Sequence edits in a minibinder against a family 4 glycosyltransferase

The target was a glycosyltransferase family 4 protein from Alphaproteobacteria, possibly a single domain of it.

Target sequence: MRIAQVSPLTEPVPPKLYSGTERVISWLTEELVALRHDVTLSASGDSVTPARLEPMWPRALRLDGSVRVPNALHTMMVEQVCRRAKDFDLLHFHLD

Starting binder sequence: QRRLRDGRLEIRIPPAPGAPPGSPGAGTRFVFRGVSDAQLEEYVEALERAAERQRDPRARDLYRQARLVRRAYRRARQ

Predicted starting complex, target first:
């Protein structure tokens, strides 16, 4: 399948600090690539993944002290991915 | 909390009661665009395996979400 994994930008995938969400995304993405799925990960640019990384912000927000409006960045990321929804069979948004 | 539109199925899983914001299972959304039952099952099993590696006690909520998405998808396809 063509799969979009969409992560919060708070931590990289895998996380540097504690984060259950980004940790699960890291392991899920590795599993899906090992199963030979075409995986695209939308996450911060400092993420490390066997999937195709789409960097939605250069550094994770918890590690980048310059960002004041994280909700706007998450909204922009979700909208950008939704514009490309036809490229995927399954999209999984790990944020609401 | 699911929608069907033009061969697209959207399933929203709200946070479990009492789940902290930003935790695993703190609200999630799936969009399916022509996925078979076998493909869904493979995906949900991969999610469950990834959740098993998580040492957070809230990993059990990810299993709840996996069960709910599996059920909602199958009902929408009937």
């Amino acid at each position: 399948m063509r799969i979009a994994q969409v992560s919060p930008l708070t931590e990289p995938v895998p996380p540097k600090l504690y984060s259950g969400t980004e940790r699960v995304i890291s392991w899920l993405t590795e599993e899906l690539v090992a199963l030979r799925h075409d995986v695209t990960l939308s996450a911060s640019g400092d993420s490390v993944t066997p999937a195709r990384l789409e960097p939605m912000w250069p550094r994770a927000l918890r590690l980048d002290g310059s960002v004041r409006v994280p909700n706007a960045l998450h909204t922009m990321m979700v909208e950008q991915v939704c514009r490309r929804a036809k490229d995927f069979d399954l999209l999984h948004f790990h944020l609401d | 909390q699911r929608r069907l539109r033009d061969g697209r199925l959207e399933i929203r899983i709200p946070p479990a009661p009492g789940a902290p914001p930003g935790s695993p299972g703190a609200g999630t959304r799936f969009v399916f665009r022509g996925v078979s039952d076998a493909q869904l099952e493979e995906y949900v099993e991969a999610l469950e395996r990834a959740a098993e590696r998580q040492r957070d006690p809230r990993a059990r909520d990810l299993y709840r979400q996996a069960r709910l998405v599996r059920r909602a998808y199958r009902r929408a396809r009937q």

Every structure and binding outcome described here was computed rather than measured.

The first variant carried T28N, V31L and Y43R, and its predicted binding was far worse than that of the starting design, the initial reference. Binder Tyr43 had packed against target Ile3, Leu32, Leu90 and His92. Arginine kept its hydrogen bonds to target Gln5 and His92 but brought a charge among leucines, a plausible cost. Binder Asn28 traded a hydrogen bond to the backbone of target Phe93 for one to His94, while Leu31 preserved the valine's contacts.

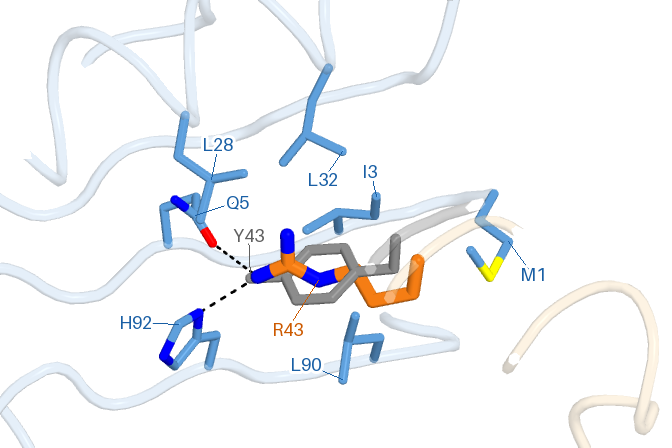
Y43R, with the old side chain in gray, the new one in orange and target residues including Gln5, Leu32, Leu90 and His92 in blue. Dashes in these pictures mark polar contacts in a single prediction; the discussion ignores those that don't recur across predictions.

According to the prediction, the Q54S, D56N and L62M variant bound about as well as the reference. Serine gave up most of binder Gln54's packing on target Arg23, Val24 and Trp27. Binder Asn56 still hydrogen-bonded to target Tyr18, and Met62 still covered target Val24, so these two conservative edits retained their partners.

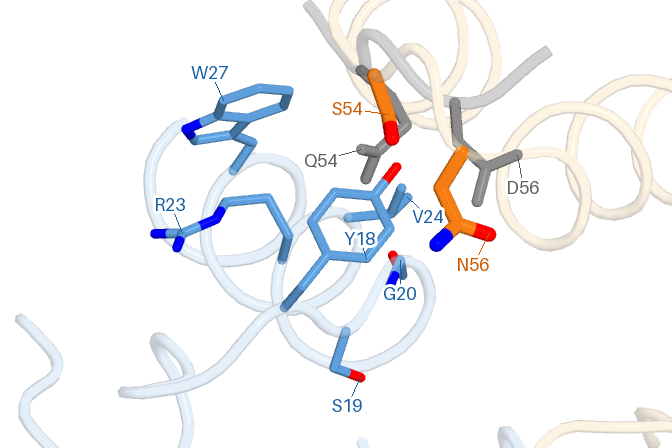
Q54S and D56N near target Tyr18, Arg23, Val24 and Trp27.

The T28I, F32T and Y43R mutant was expected to bind much less avidly than the reference. Binder Ile28 packed on target His92 and His94 but could not form the threonine's hydrogen bonds, and Thr32 offered target Leu90 a smaller surface than phenylalanine had. Arg43 again lay against target leucines, strengthening the suspicion that charge was unwelcome there, although both arginine variants also altered position 28.

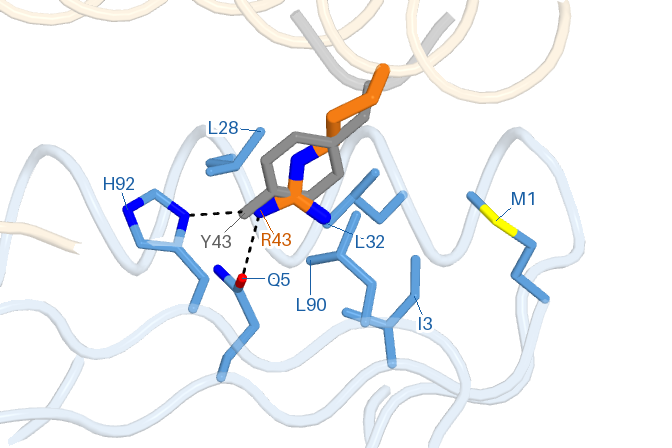
Y43R among target Ile3, Gln5, Leu32, Leu90 and His92.

For G22Q, the computed effect on binding was essentially flat. Neither glycine nor glutamine at this binder loop position made a steady target contact, which probably explained the tolerance.

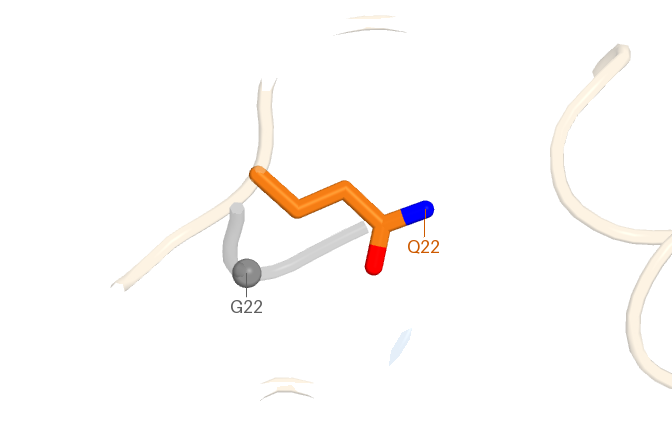
G22Q, with no target residue close enough to be drawn.

The L47M substitution enhanced predicted affinity. Leu47, in the binder's first helix, had only grazed target Leu28 and His92, whereas the longer, more flexible methionine packed against Leu28, probably filling a hydrophobic gap. Elsewhere, binder Arg53 gained a salt bridge to target Glu30, and binder Gln65 hydrogen-bonded to target His92. Binder Thr28 lost its hydrogen bonds and rested on target His94 instead. This variant became the reference.

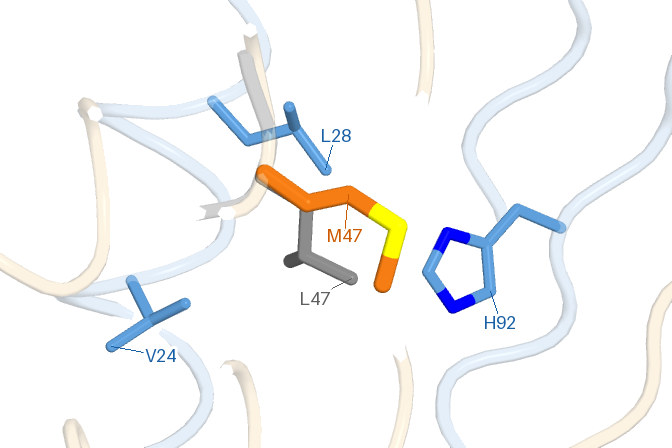
L47M beside target Val24, Leu28 and His92.

With R29Y, V31A and E42R in the binder, predicted binding held steady. Tyr29 and Ala31 maintained the backbone hydrogen bonds pairing the binder's second strand with target Phe93 and Leu91, bonds that need no particular side chain. Alanine lost the packing on Leu91, and Arg42 lost the glutamate's contacts with target Leu35 and His37, without an evident net cost.

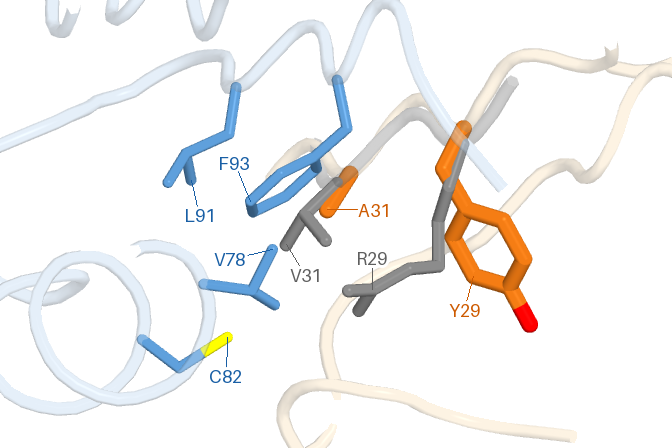
R29Y and V31A near target Val78, Cys82, Leu91 and Phe93.

The T28M, R33Y and M47Y variant was predicted to bind far worse than the reference. Binder Arg33 had hydrogen-bonded to the backbone of target Ala85 and packed on Ala85, Lys86 and Asp89; tyrosine retained only the backbone pairing with Asp89. Binder Met28 shifted from target His94 to His92, which the bulky Tyr47 also touched, along with Val24 and Leu28. Either the lost arginine contacts or crowding around His92 could have been responsible.

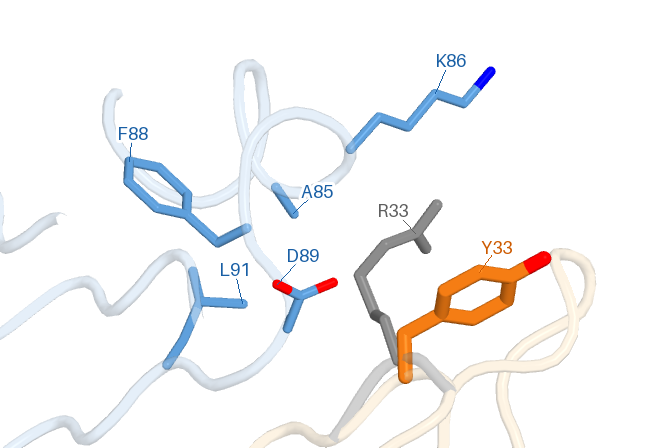
R33Y beside target Ala85, Lys86, Phe88 and Asp89.

The P24S mutant was expected to bind much as the reference did. Proline in this binder loop had packed on target Thr21, which serine only brushed, suggesting that the contact contributed little.

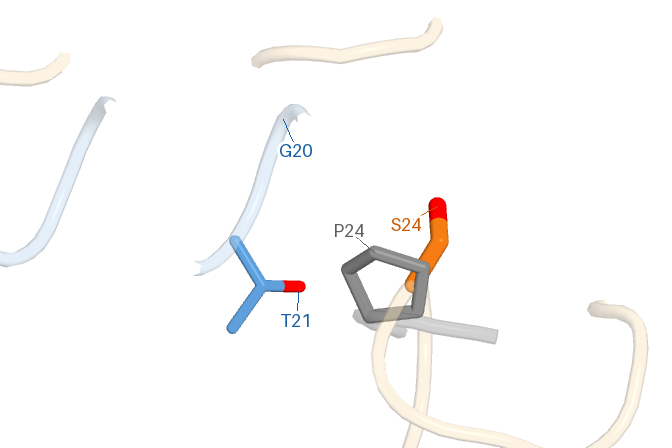
P24S near target Gly20 and Thr21.

P24Q likewise left computed binding about level with the reference. Glutamine made no steady target contact, further evidence that the proline's packing on target Thr21 was dispensable.

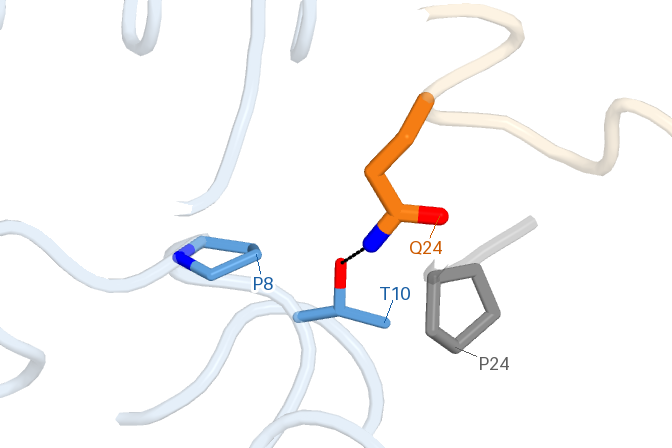
P24Q with target Pro8 and Thr10, the old binder laid onto the new pose.

Together, F32T, R53L and Q65M reduced predicted affinity. Binder Thr32 still touched target Leu90, though with less hydrophobic surface. Leucine at 53 lost the arginine's salt bridge to target Glu30 and its packing on Trp27, while methionine at 65 gave up the hydrogen bond to target His92. Binder Arg33 also lost contact with target Ala85 and Lys86, so the cost could not be assigned to one edit.

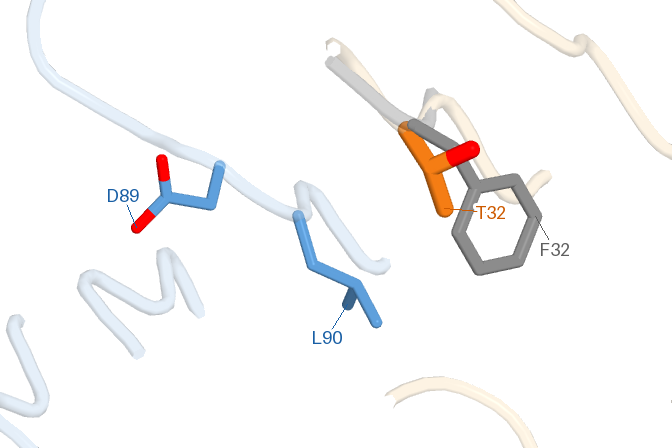
F32T beside target Asp89 and Leu90.

With R29Q, F32D and Q39R, predicted binding worsened. Binder Gln29 kept its hold on target Phe93, and Arg39 still packed on target Met1. The likeliest liability was binder Asp32, which abandoned the phenylalanine's packing on target Leu90 and put a negative charge near target Asp89.

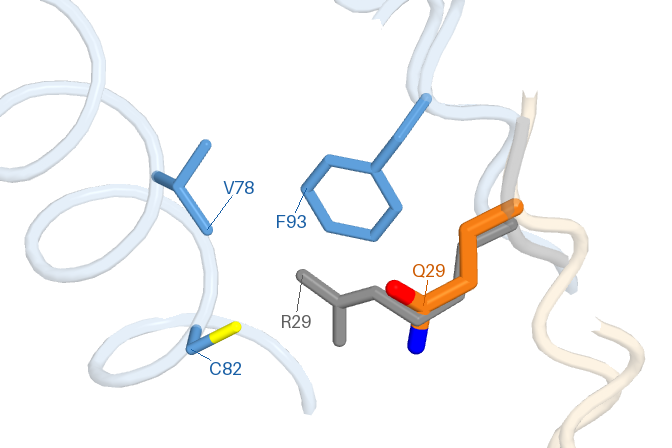
R29Q near target Val78, Cys82 and Phe93.

According to the prediction, the L4R, T28S and F32L variant bound better than the reference. Binder position 4 made no steady target contact with either residue. Ser28 only skimmed target His92 through Leu95, where threonine had packed on His94, and binder Leu32 preserved the hydrophobic contact with target Leu90. Smaller side chains may have let the paired strands settle more comfortably, but no new contact explained the gain. All three edits joined L47M in the new reference.

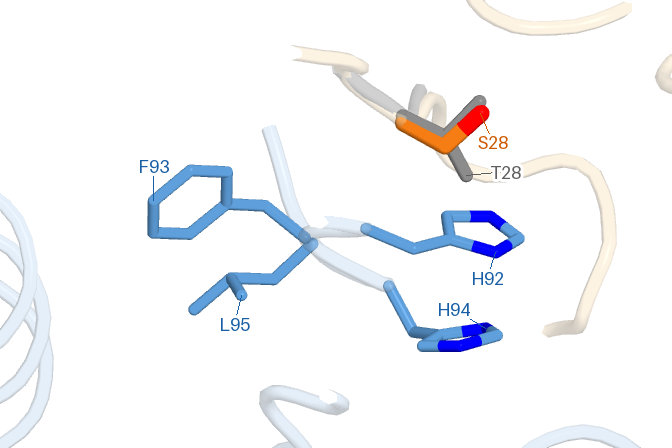
T28S alongside target His92, Phe93, His94 and Leu95.

The R53M mutant was expected to bind about as avidly as the reference. Methionine lost both the salt bridge to target Glu30 and the packing on Trp27, and only grazed Glu31. Neither contact appeared essential, which also cautioned against blaming their loss for the earlier result with R53L.

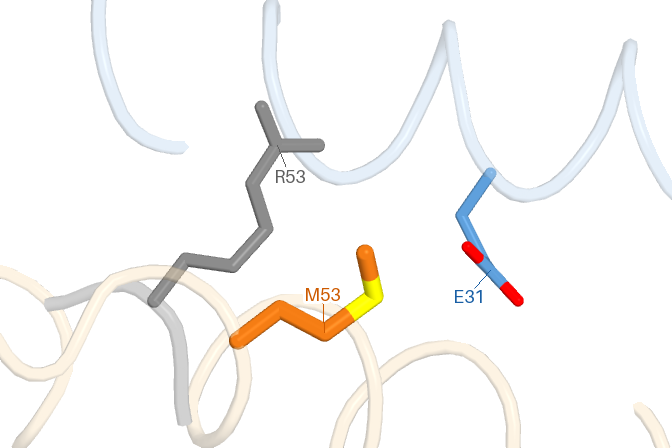
R53M with target Glu31, the old binder laid onto the new pose.

For P24H, A46H and R53L, the computed effect on binding was negative. Binder His24 and Leu53 made no steady target contacts, but similar losses had been tolerated individually. Suspicion therefore fell on position 46, where alanine had sat lightly against the target helix and the larger, polar histidine pressed on target Leu32 and Leu35. Nearby, binder Val35 and Glu42 lost contacts, consistent with crowding.

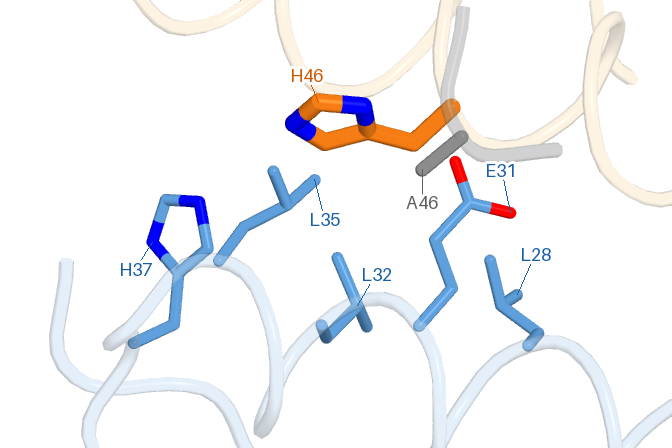
A46H facing target Leu28, Glu31, Leu32 and Leu35.

The R29Y, V35W and Q39L substitutions lowered predicted affinity. Binder Tyr29, previously present in a neutral variant, kept its contacts with target Phe93, and Leu39 stayed on target Met1. Binder Val35 had nestled against target Met1 and Asp89, whereas tryptophan found no steady contact, perhaps because it was too large for the site.

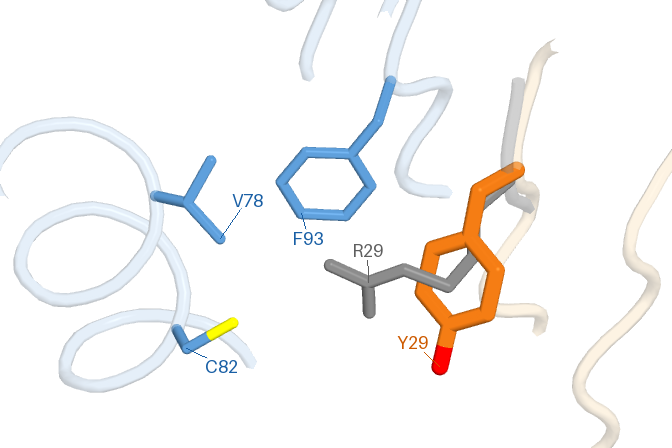
R29Y near target Val78, Cys82 and Phe93.

With V31I in the binder, predicted binding remained steady. Isoleucine kept the backbone pairing and packing with target Leu91 and also reached Phe93. As the earlier alanine had suggested, side-chain size here seemed to matter little.

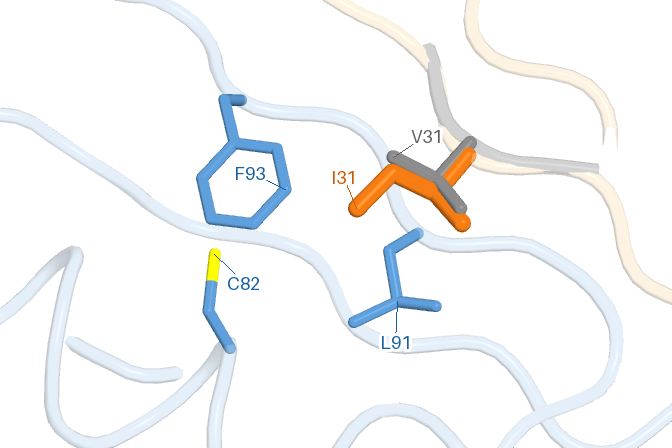
V31I beside target Cys82, Leu91 and Phe93.

The R12M, Y43I and R49Y variant was predicted to bind much like the reference. Binder positions 12 and 49 lost their salt bridges to target Asp96 and Glu31, respectively, although Tyr49 still packed on Glu31. Binder Ile43 gave up the tyrosine's hydrogen bonds and much of its packing, contacting target Met1 and Leu90 instead. Since arginine had kept those bonds in two much poorer variants, hydrophobic character seemed more important here than hydrogen bonding.

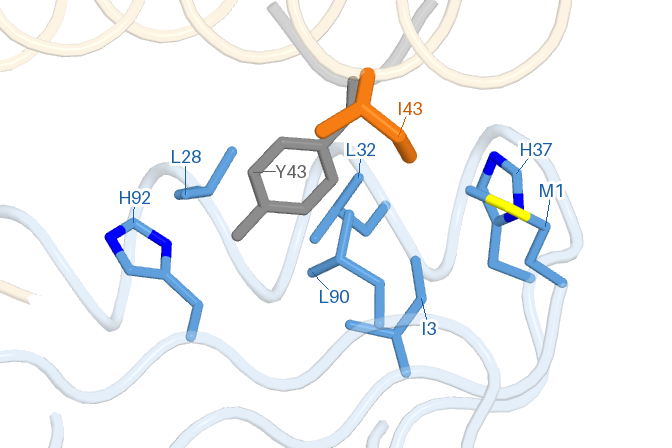
Y43I among target Met1, Ile3, Leu32, Leu90 and His92.

The R12F, V35A and R53Q mutant was expected to bind less avidly than the reference. Binder Phe12 and Gln53 lost the salt bridges to target Asp96 and Glu30, each already lost in a neutral variant. Binder Ala35 scarcely reached target Met1 and Asp89. Taken with the tryptophan result, this suggested a preference for a medium-sized side chain, though neither edit was tested alone.

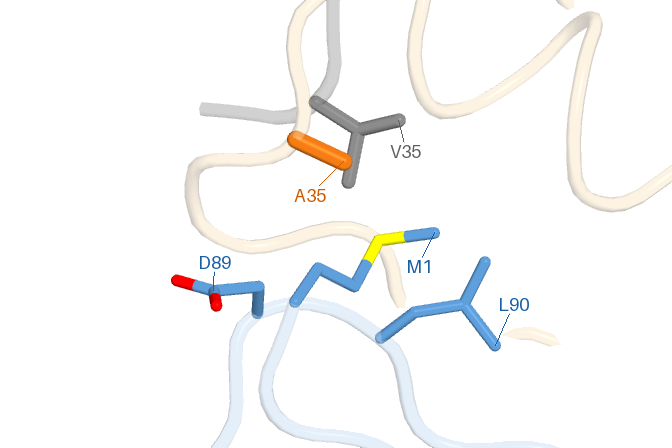
V35A near target Met1, Asp89 and Leu90.

For Q54E, the computed outcome was flat. Glutamate, similar in shape to glutamine, packed on target Trp27 in the same way, and its charge brought no apparent benefit or penalty.

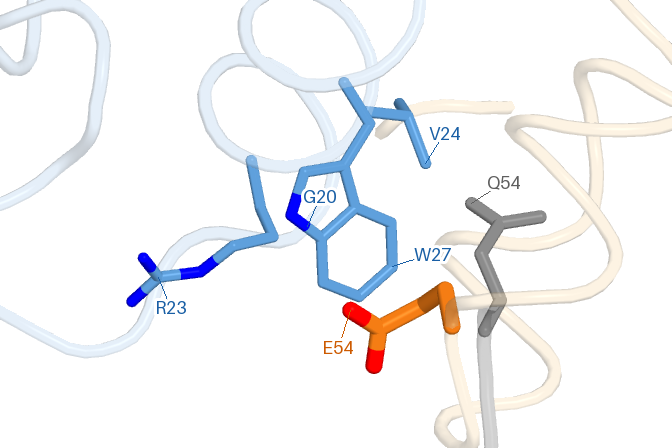
Q54E near target Gly20, Arg23, Val24 and Trp27.

The best design overall carried L4R, T28S, F32L and L47M. It had a confidently modelled interface and was predicted to bind better than the starting design.

Final binder sequence: QRRRRDGRLEIRIPPAPGAPPGSPGAGSRFVLRGVSDAQLEEYVEAMERAAERQRDPRARDLYRQARLVRRAYRRARQ

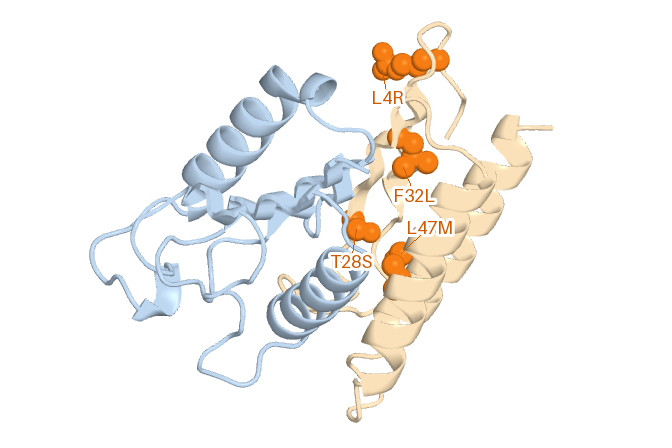
The final complex, with the target in pale blue, the binder in pale orange and the side chains that differ from the start as orange spheres.

Overall, the predictions favored a binder that paired its strand backbone, at positions 29, 31 and 33, with target Phe93, Leu91 and Asp89, and laid a helix over the neighboring hydrophobic surface. Methionine at binder position 47, against target Leu28, was the only edit shown to help on its own. Grouped edits pointed to leucine or phenylalanine at 32 against target Leu90, and to an uncharged, hydrophobic residue at 43. They also favored a small residue at 28, arginine at 33, valine at 35 and alanine at 46. Binder positions 22, 24, 31 and 54 were permissive, and the salt bridges from 12, 49 and 53 appeared dispensable. The predictions argued against arginine at 43, threonine or aspartate at 32, side chains larger than threonine at 28 and added bulk at 35, 46 or 47, although each of these was seen only alongside other edits.